User: The target is a bacterial enamine/imine deaminase: MSNRQHATSGSPFEGQFGFCRAIRTGKRIIVAGTGPIEPDGSTTPGDAAAQAARCCDLIIAAIEHLGGSASDVVRTRMLLTDFDDQDAVGAVHARYFGAAKPAATMAGVAWLCRKEWKVEIEAEAILAD
The starting design is a 74-residue minibinder: MRIVGSKKDNGVSEYIKIEFPSANPSPAELEAMQREAIRYVGGEDASEADYEARSPEFFETDGTNYYYVPVRPR

A model of the two together, with the target as the first chain:
Amino acid sequence: MSNRQHATSGSPFEGQFGFCRAIRTGKRIIVAGTGPIEPDGSTTPGDAAAQAARCCDLIIAAIEHLGGSASDVVRTRMLLTDFDDQDAVGAVHARYFGAAKPAATMAGVAWLCRKEWKVEIEAEAILAD
Amino acid sequence: MRIVGSKKDNGVSEYIKIEFPSANPSPAELEAMQREAIRYVGGEDASEADYEARSPEFFETDGTNYYYVPVRPR
């Protein structure tokens, strides 16, 4: 049986572009690319580490909302706009996901959906049987 | 508001799940969520001196509004 649950955030982009914050099917949770967004829609202030921490908090909250936990994370992808932010973002990733030890990608991109975003993160969790 | 559960991640933050009647809380209401999340984690006497409450994250499911407040010790 395929019963899909969607986690819908307050982002207007979800409605405008037809996606959700996260989706669960069976034991699999997939979290959309997540930028550092504050409750008022503004970008999280600070450096790439501060922004990465916000992304991780958003991702874990989405996973928990759908019945998973940070320990279920098996895949992450970190998209950066500045080569020099690799170590700072990597350190945040290790702090939040080091126990889960997901398969991970870190890569540079030409731009993200907002000029102020230094990082965007996506993740996938697979719940234990 | 009503706290409906929590989980701990890898010892970085505890995520406090709050049911709230509005999808558009005021800054004061967001701050109240953060204060209540701290008290949930650290007890009645806990404050921002003991714990950091980070910005809430909103999800809506079937007309119910949920906020997740990350809380961690300072």
Where do they meet?

Reply: The site centres on the target helix running through Arg54, Asp57, Leu58, Ala61 and His65. Around it lie the Ala7–Gly10 stretch, Arg21, the Glu38–Pro39 and Gly67–Ser69 loops, and Arg95 and Tyr96. All structures and binding effects here are computed, not measured. Each round mutates the parent, meaning the best design so far, and is compared with it.

User: Would you expect binder Asn10→Tyr to destabilise the complex?

Reply: Yes, it is likely greatly destabilised. This loop asparagine packs against target Tyr96 and hydrogen-bonds to its backbone. Tyrosine gives no reliable binding pose, perhaps because its ring cannot replace the compact amide there.

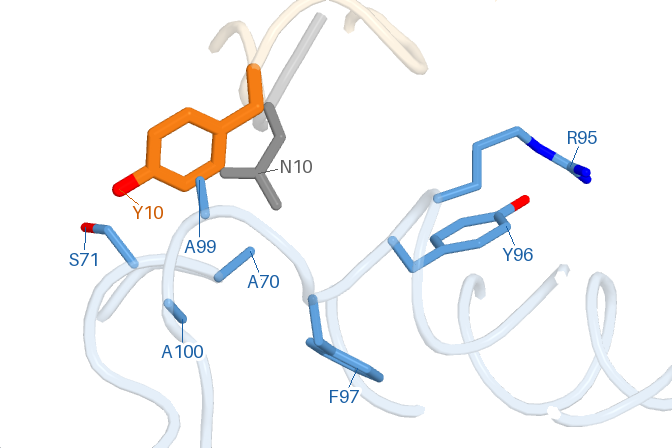
Asn10→Tyr near target Arg95 and Tyr96, with the old side chain gray, the new one orange and target residues blue. Here and below, any dashes link polar atoms that lie close in one sampled model; a bond that most other predictions lack is treated as absent in the text.

User: What verdict would you give Pro70→Asp, in binder strand 5?

Reply: Very unfavourable; predicted binding falls sharply. The proline rests against target Asp57, and the variant has no dependable pose. Aspartate would put two negative charges together, though losing the ring may matter in itself.

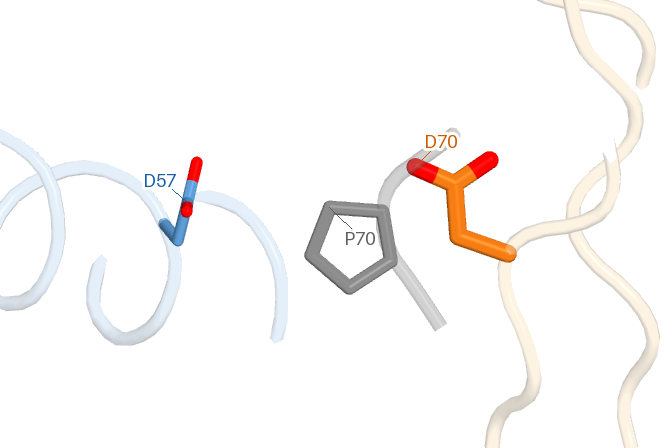
Pro70→Asp beside target Asp57.

User: Would you expect Thr61→Ser, in strand 4, to help the binder engage?

Reply: No, predicted engagement is about the same, so the parent stays. Threonine hydrogen-bonds to target His65, whereas serine only grazes it. That bond appears dispensable.

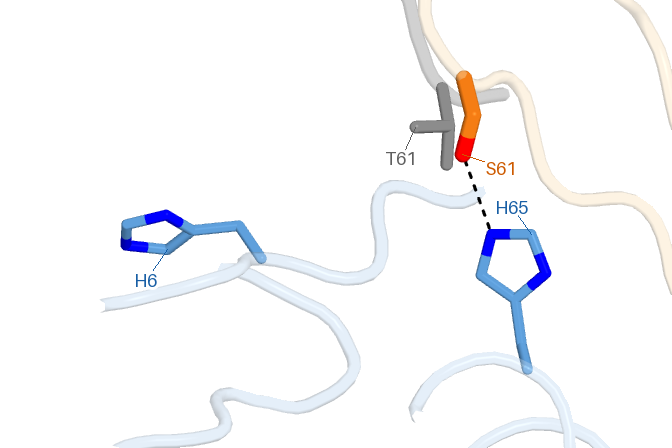
Thr61→Ser with target His6 and His65.

User: Is Pro70→Ala likely to destabilise the complex?

Reply: Yes, severely, by prediction. Again no convincing pose emerges. Alanine is neutral, so repulsion cannot explain both replacements. Proline's fit against target Asp57, or its restraint of the binder backbone, probably matters.

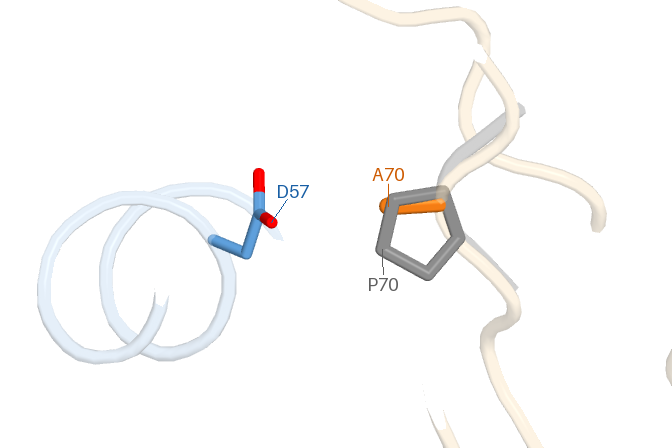
Pro70→Ala beside target Asp57.

User: What is your verdict on Phe59→Val, in strand 4?

Reply: Strongly unfavourable; expected binding drops steeply. The phenylalanine nestles among target Ala7, Arg21, Ala61, Ala62 and His65, while valine yields no trustworthy pose. Valine is hydrophobic too, but presumably too short to fill the hollow left by those small alanines.

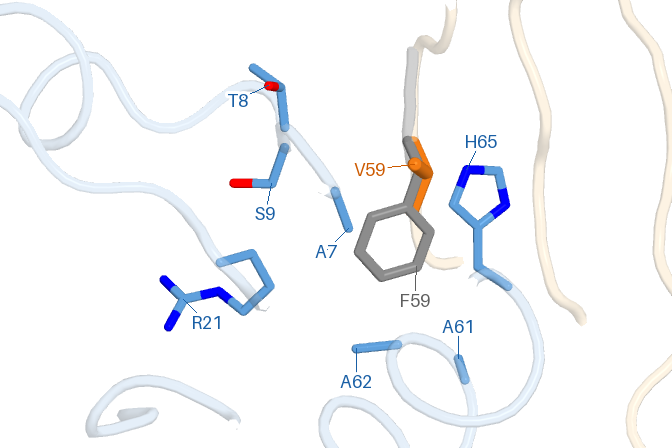
Phe59→Val laid onto the parent's pose, among target Ala7, Arg21, Ala61, Ala62 and His65.

User: Would Phe58→Arg, next door, help engagement?

Reply: Yes, it should help, and this becomes the parent. Phenylalanine lies against target Ser9 and Gly10; arginine instead hydrogen-bonds to the Ser9 backbone. A long polar side chain may suit a loop offering little hydrophobic surface. The gain comes despite binder Lys7 losing contact with target Glu64.

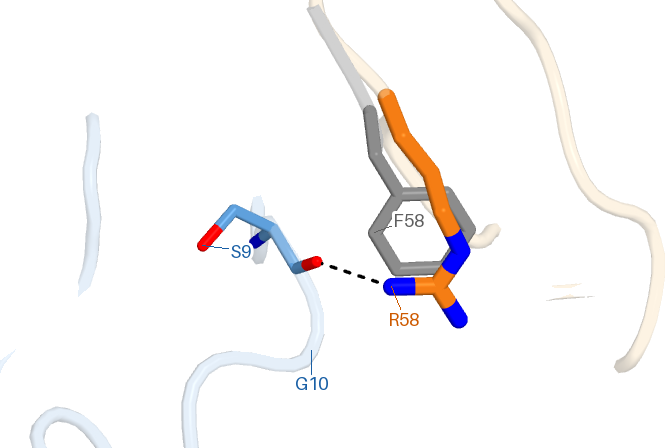
Phe58→Arg beside target Ser9 and Gly10.

User: Would you expect Pro56→Lys to destabilise the complex?

Reply: Yes, it is likely much less stable. This loop proline touches target Pro39, and its backbone hydrogen-bonds to target Arg54. With lysine the pose is uncertain. It may loosen the loop, and it brings positive charge near that arginine.

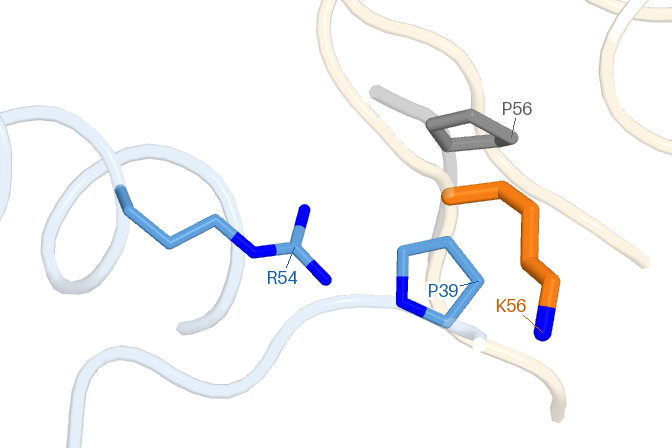
Pro56→Lys near target Pro39 and Arg54.

User: How would you judge Arg58→Ile?

Reply: Neutral; predicted binding is roughly flat, and arginine stays. Isoleucine gives up the bond to target Ser9 and only brushes Thr8 through Gly10. Binder Glu57 also loses its salt bridge to target Arg54. Neither interaction looks essential, so the hydrogen bond alone may not explain arginine's advantage over phenylalanine.

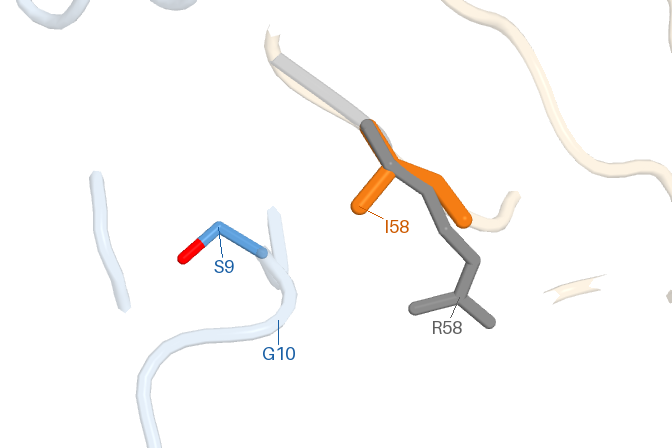
Arg58→Ile beside target Ser9 and Gly10.

User: Would Asn10→Tyr help engagement in the current parent?

Reply: Yes, here it should help, and it is carried forward. With binder Arg58 present, Asn10 only skims target Ala70 and Ala99, so there is no bond to Tyr96 left to lose. Tyrosine makes no lasting target contact, although binder Lys7 now touches target Gly67. The benefit may be indirect, and the contrast with the first round shows how much the background can matter.

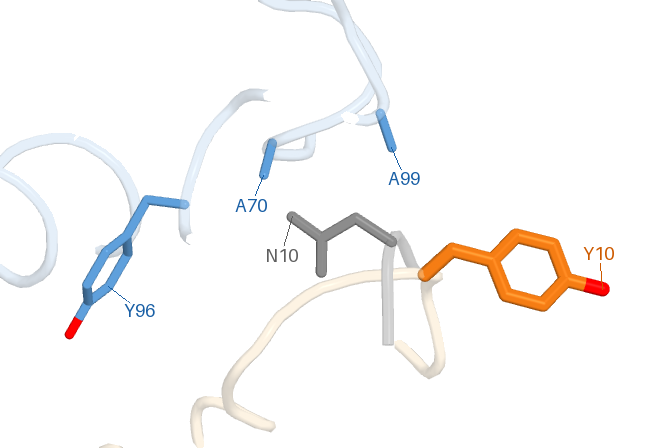
Asn10→Tyr near target Ala70, Tyr96 and Ala99.

User: Would you expect Glu57→Ala, in binder strand 4, to destabilise the complex?

Reply: No, it is likely stabilised, making this the new parent. Glutamate forms a salt bridge with target Arg54 and packs against target Leu58; alanine keeps only the packing. Perhaps the bridge does not repay the cost of holding a charged, flexible side chain beside a hydrophobic one.

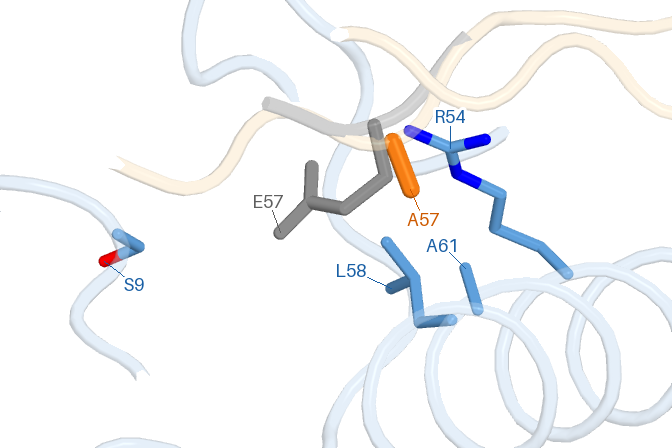
Glu57→Ala with target Arg54, Leu58 and Ala61.

User: What verdict would you give Pro56→Trp?

Reply: Unfavourable; predicted binding goes down. Tryptophan keeps the backbone bond to target Arg54 and adds packing on target Pro39, while binder Asp9 gains a hydrogen bond to target Ser71. These contacts do not explain the decline. Since lysine also fares poorly, proline's shaping of the loop may be what counts.

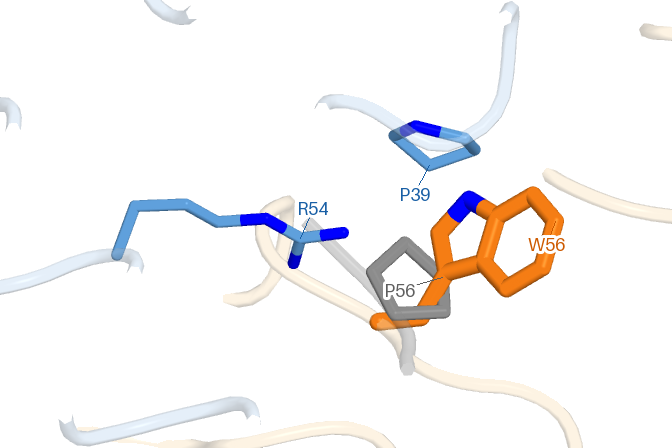
Pro56→Trp near target Pro39 and Arg54.

User: Would you expect Asn24→Thr, in a binder loop, to help engagement?

Reply: Yes, it should help, and it joins the parent. Neither residue contacts the target consistently. Elsewhere, binder Lys7 regains target Glu64 and loses its bond to the backbone of target Gly68. An effect on the binder's own shape is possible, but the contacts give no clear reason.

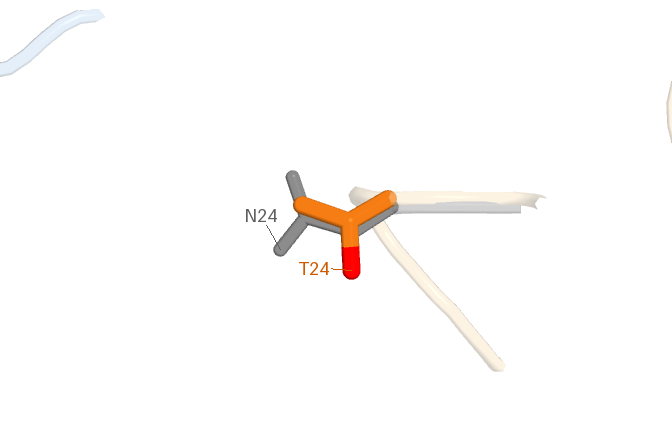
Asn24→Thr, with no target residue close enough to be drawn.

User: Is Ala57→Trp likely to destabilise the complex?

Reply: Yes, the predicted loss is large. Alanine touches only target Leu58, while tryptophan also reaches target Ser9 and Ile37. Despite the extra contact, its bulk probably keeps the binder from seating well. Alanine outperforms both larger residues tried here, suggesting limited room.

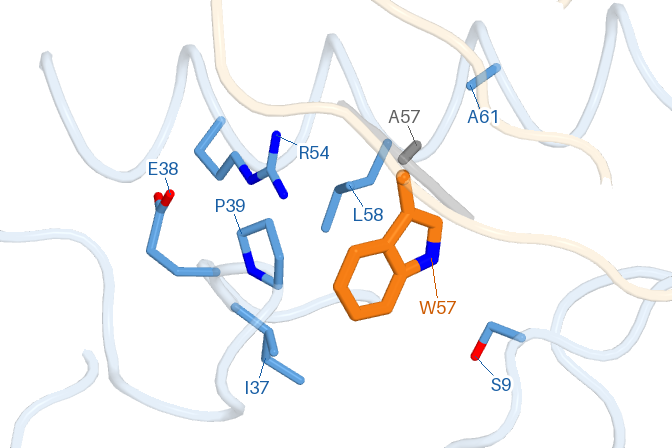
Ala57→Trp among target Ser9, Ile37, Arg54 and Leu58.

User: What is your verdict on Ser55→Tyr?

Reply: Very unfavourable; modelled binding falls a long way. Both residues pack on target Pro39 and bond through their backbone to target Arg54, but only serine hydrogen-bonds to target Glu38. Tyrosine's hydroxyl sits much farther out, so this loop position seems to need a short donor.

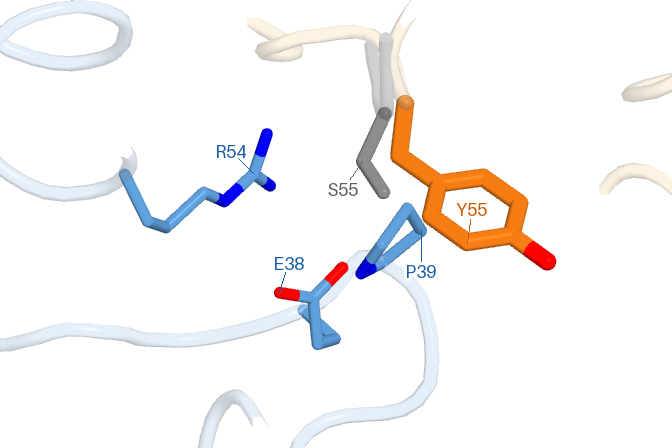
Ser55→Tyr with target Glu38, Pro39 and Arg54.

User: Would Lys7→Ala help the binder engage?

Reply: No, it should hinder engagement. This loop lysine lies against target Glu64 and hydrogen-bonds to the backbone of target Gly67. Alanine keeps only the first contact, and binder Tyr15 loses touch with Glu64. New contacts from binder Tyr10 to target Ala70 and binder Arg54 to target Tyr96 do not compensate. Lysine's reach and charge probably suit the end of this helix, where backbone carbonyls are exposed.

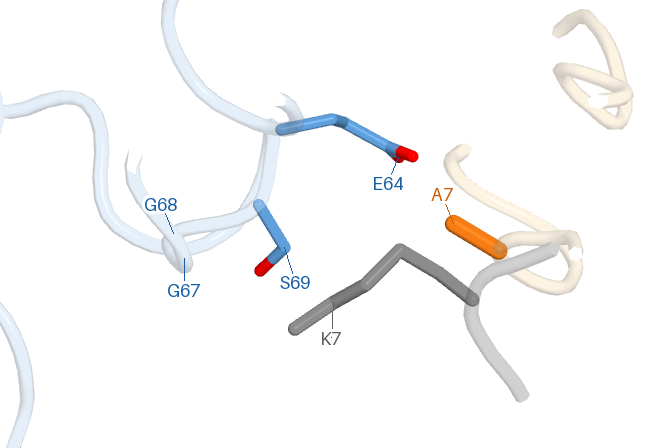
Lys7→Ala near target Glu64, Gly67 and Gly68.

User: Would you expect Arg58→Leu to destabilise the complex?

Reply: Yes, it is likely destabilised. Leucine loses the bond to target Ser9 and scarcely meets Thr8 or Ser9. Binder Ala57 comes off target Leu58, and binder Lys7 off target Glu64, while binder Lys7 and Asp9 gain contacts along target Gly68–Ala70. Isoleucine loses the same bond without penalty in an earlier parent, so this wider shift, or the changed background, may be responsible.

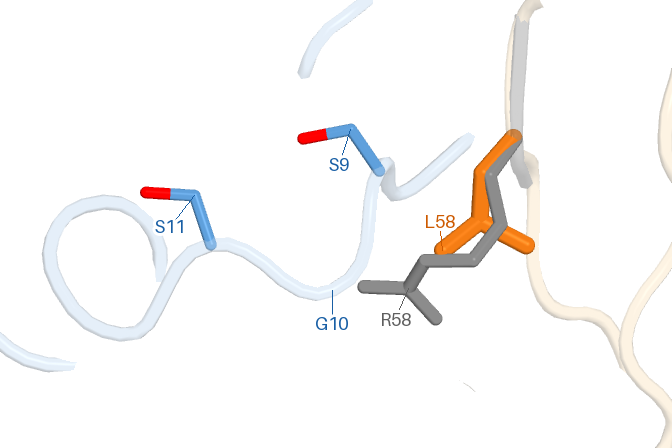
Arg58→Leu beside target Ser9, Gly10 and Ser11.

User: Which design comes out best overall?

Reply: The one carrying Asn10→Tyr/Asn24→Thr/Glu57→Ala/Phe58→Arg. It is predicted to bind far better than the start, with a confidently modelled interface. Its sequence is: MRIVGSKKDYGVSEYIKIEFPSATPSPAELEAMQREAIRYVGGEDASEADYEARSPARFETDGTNYYYVPVRPR

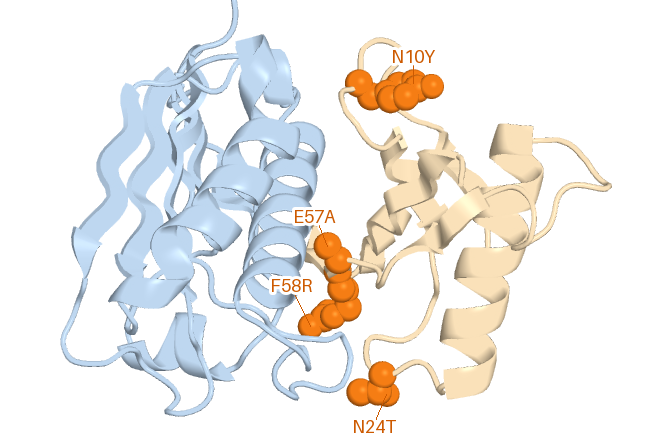
The whole final complex, with the target pale blue, the binder pale orange and side chains that differ from the start as orange spheres.

User: So what does this target want from a binder?

Reply: The predictions favour a large hydrophobic side chain, here binder Phe59, in the hollow by target Ala61, Ala62 and His65. They also favour prolines at binder positions 56 and 70, serine at 55 bonding to target Glu38, and lysine at 7 reaching the target's Gly67 loop. Small alanine does best at binder 57, against target Leu58. Arginine suits binder 58, although isoleucine matches it in one background, and binder 61 tolerates serine. Binder Tyr10 and Thr24 seem to help indirectly, the former only once Arg58 is present.

Other contacts persist but are not tested by mutation. Binder Tyr15 and Arg54 engage target Asp57, binder Tyr66 and Tyr68 meet target His65, and binder Glu60 pairs backbone to backbone with target Thr8.

On these predictions, avoid shrinking binder Phe59 or Lys7, replacing either proline, or putting bulky aromatics at binder positions 55 to 57. Extra contacts alone are no guarantee of a better fit.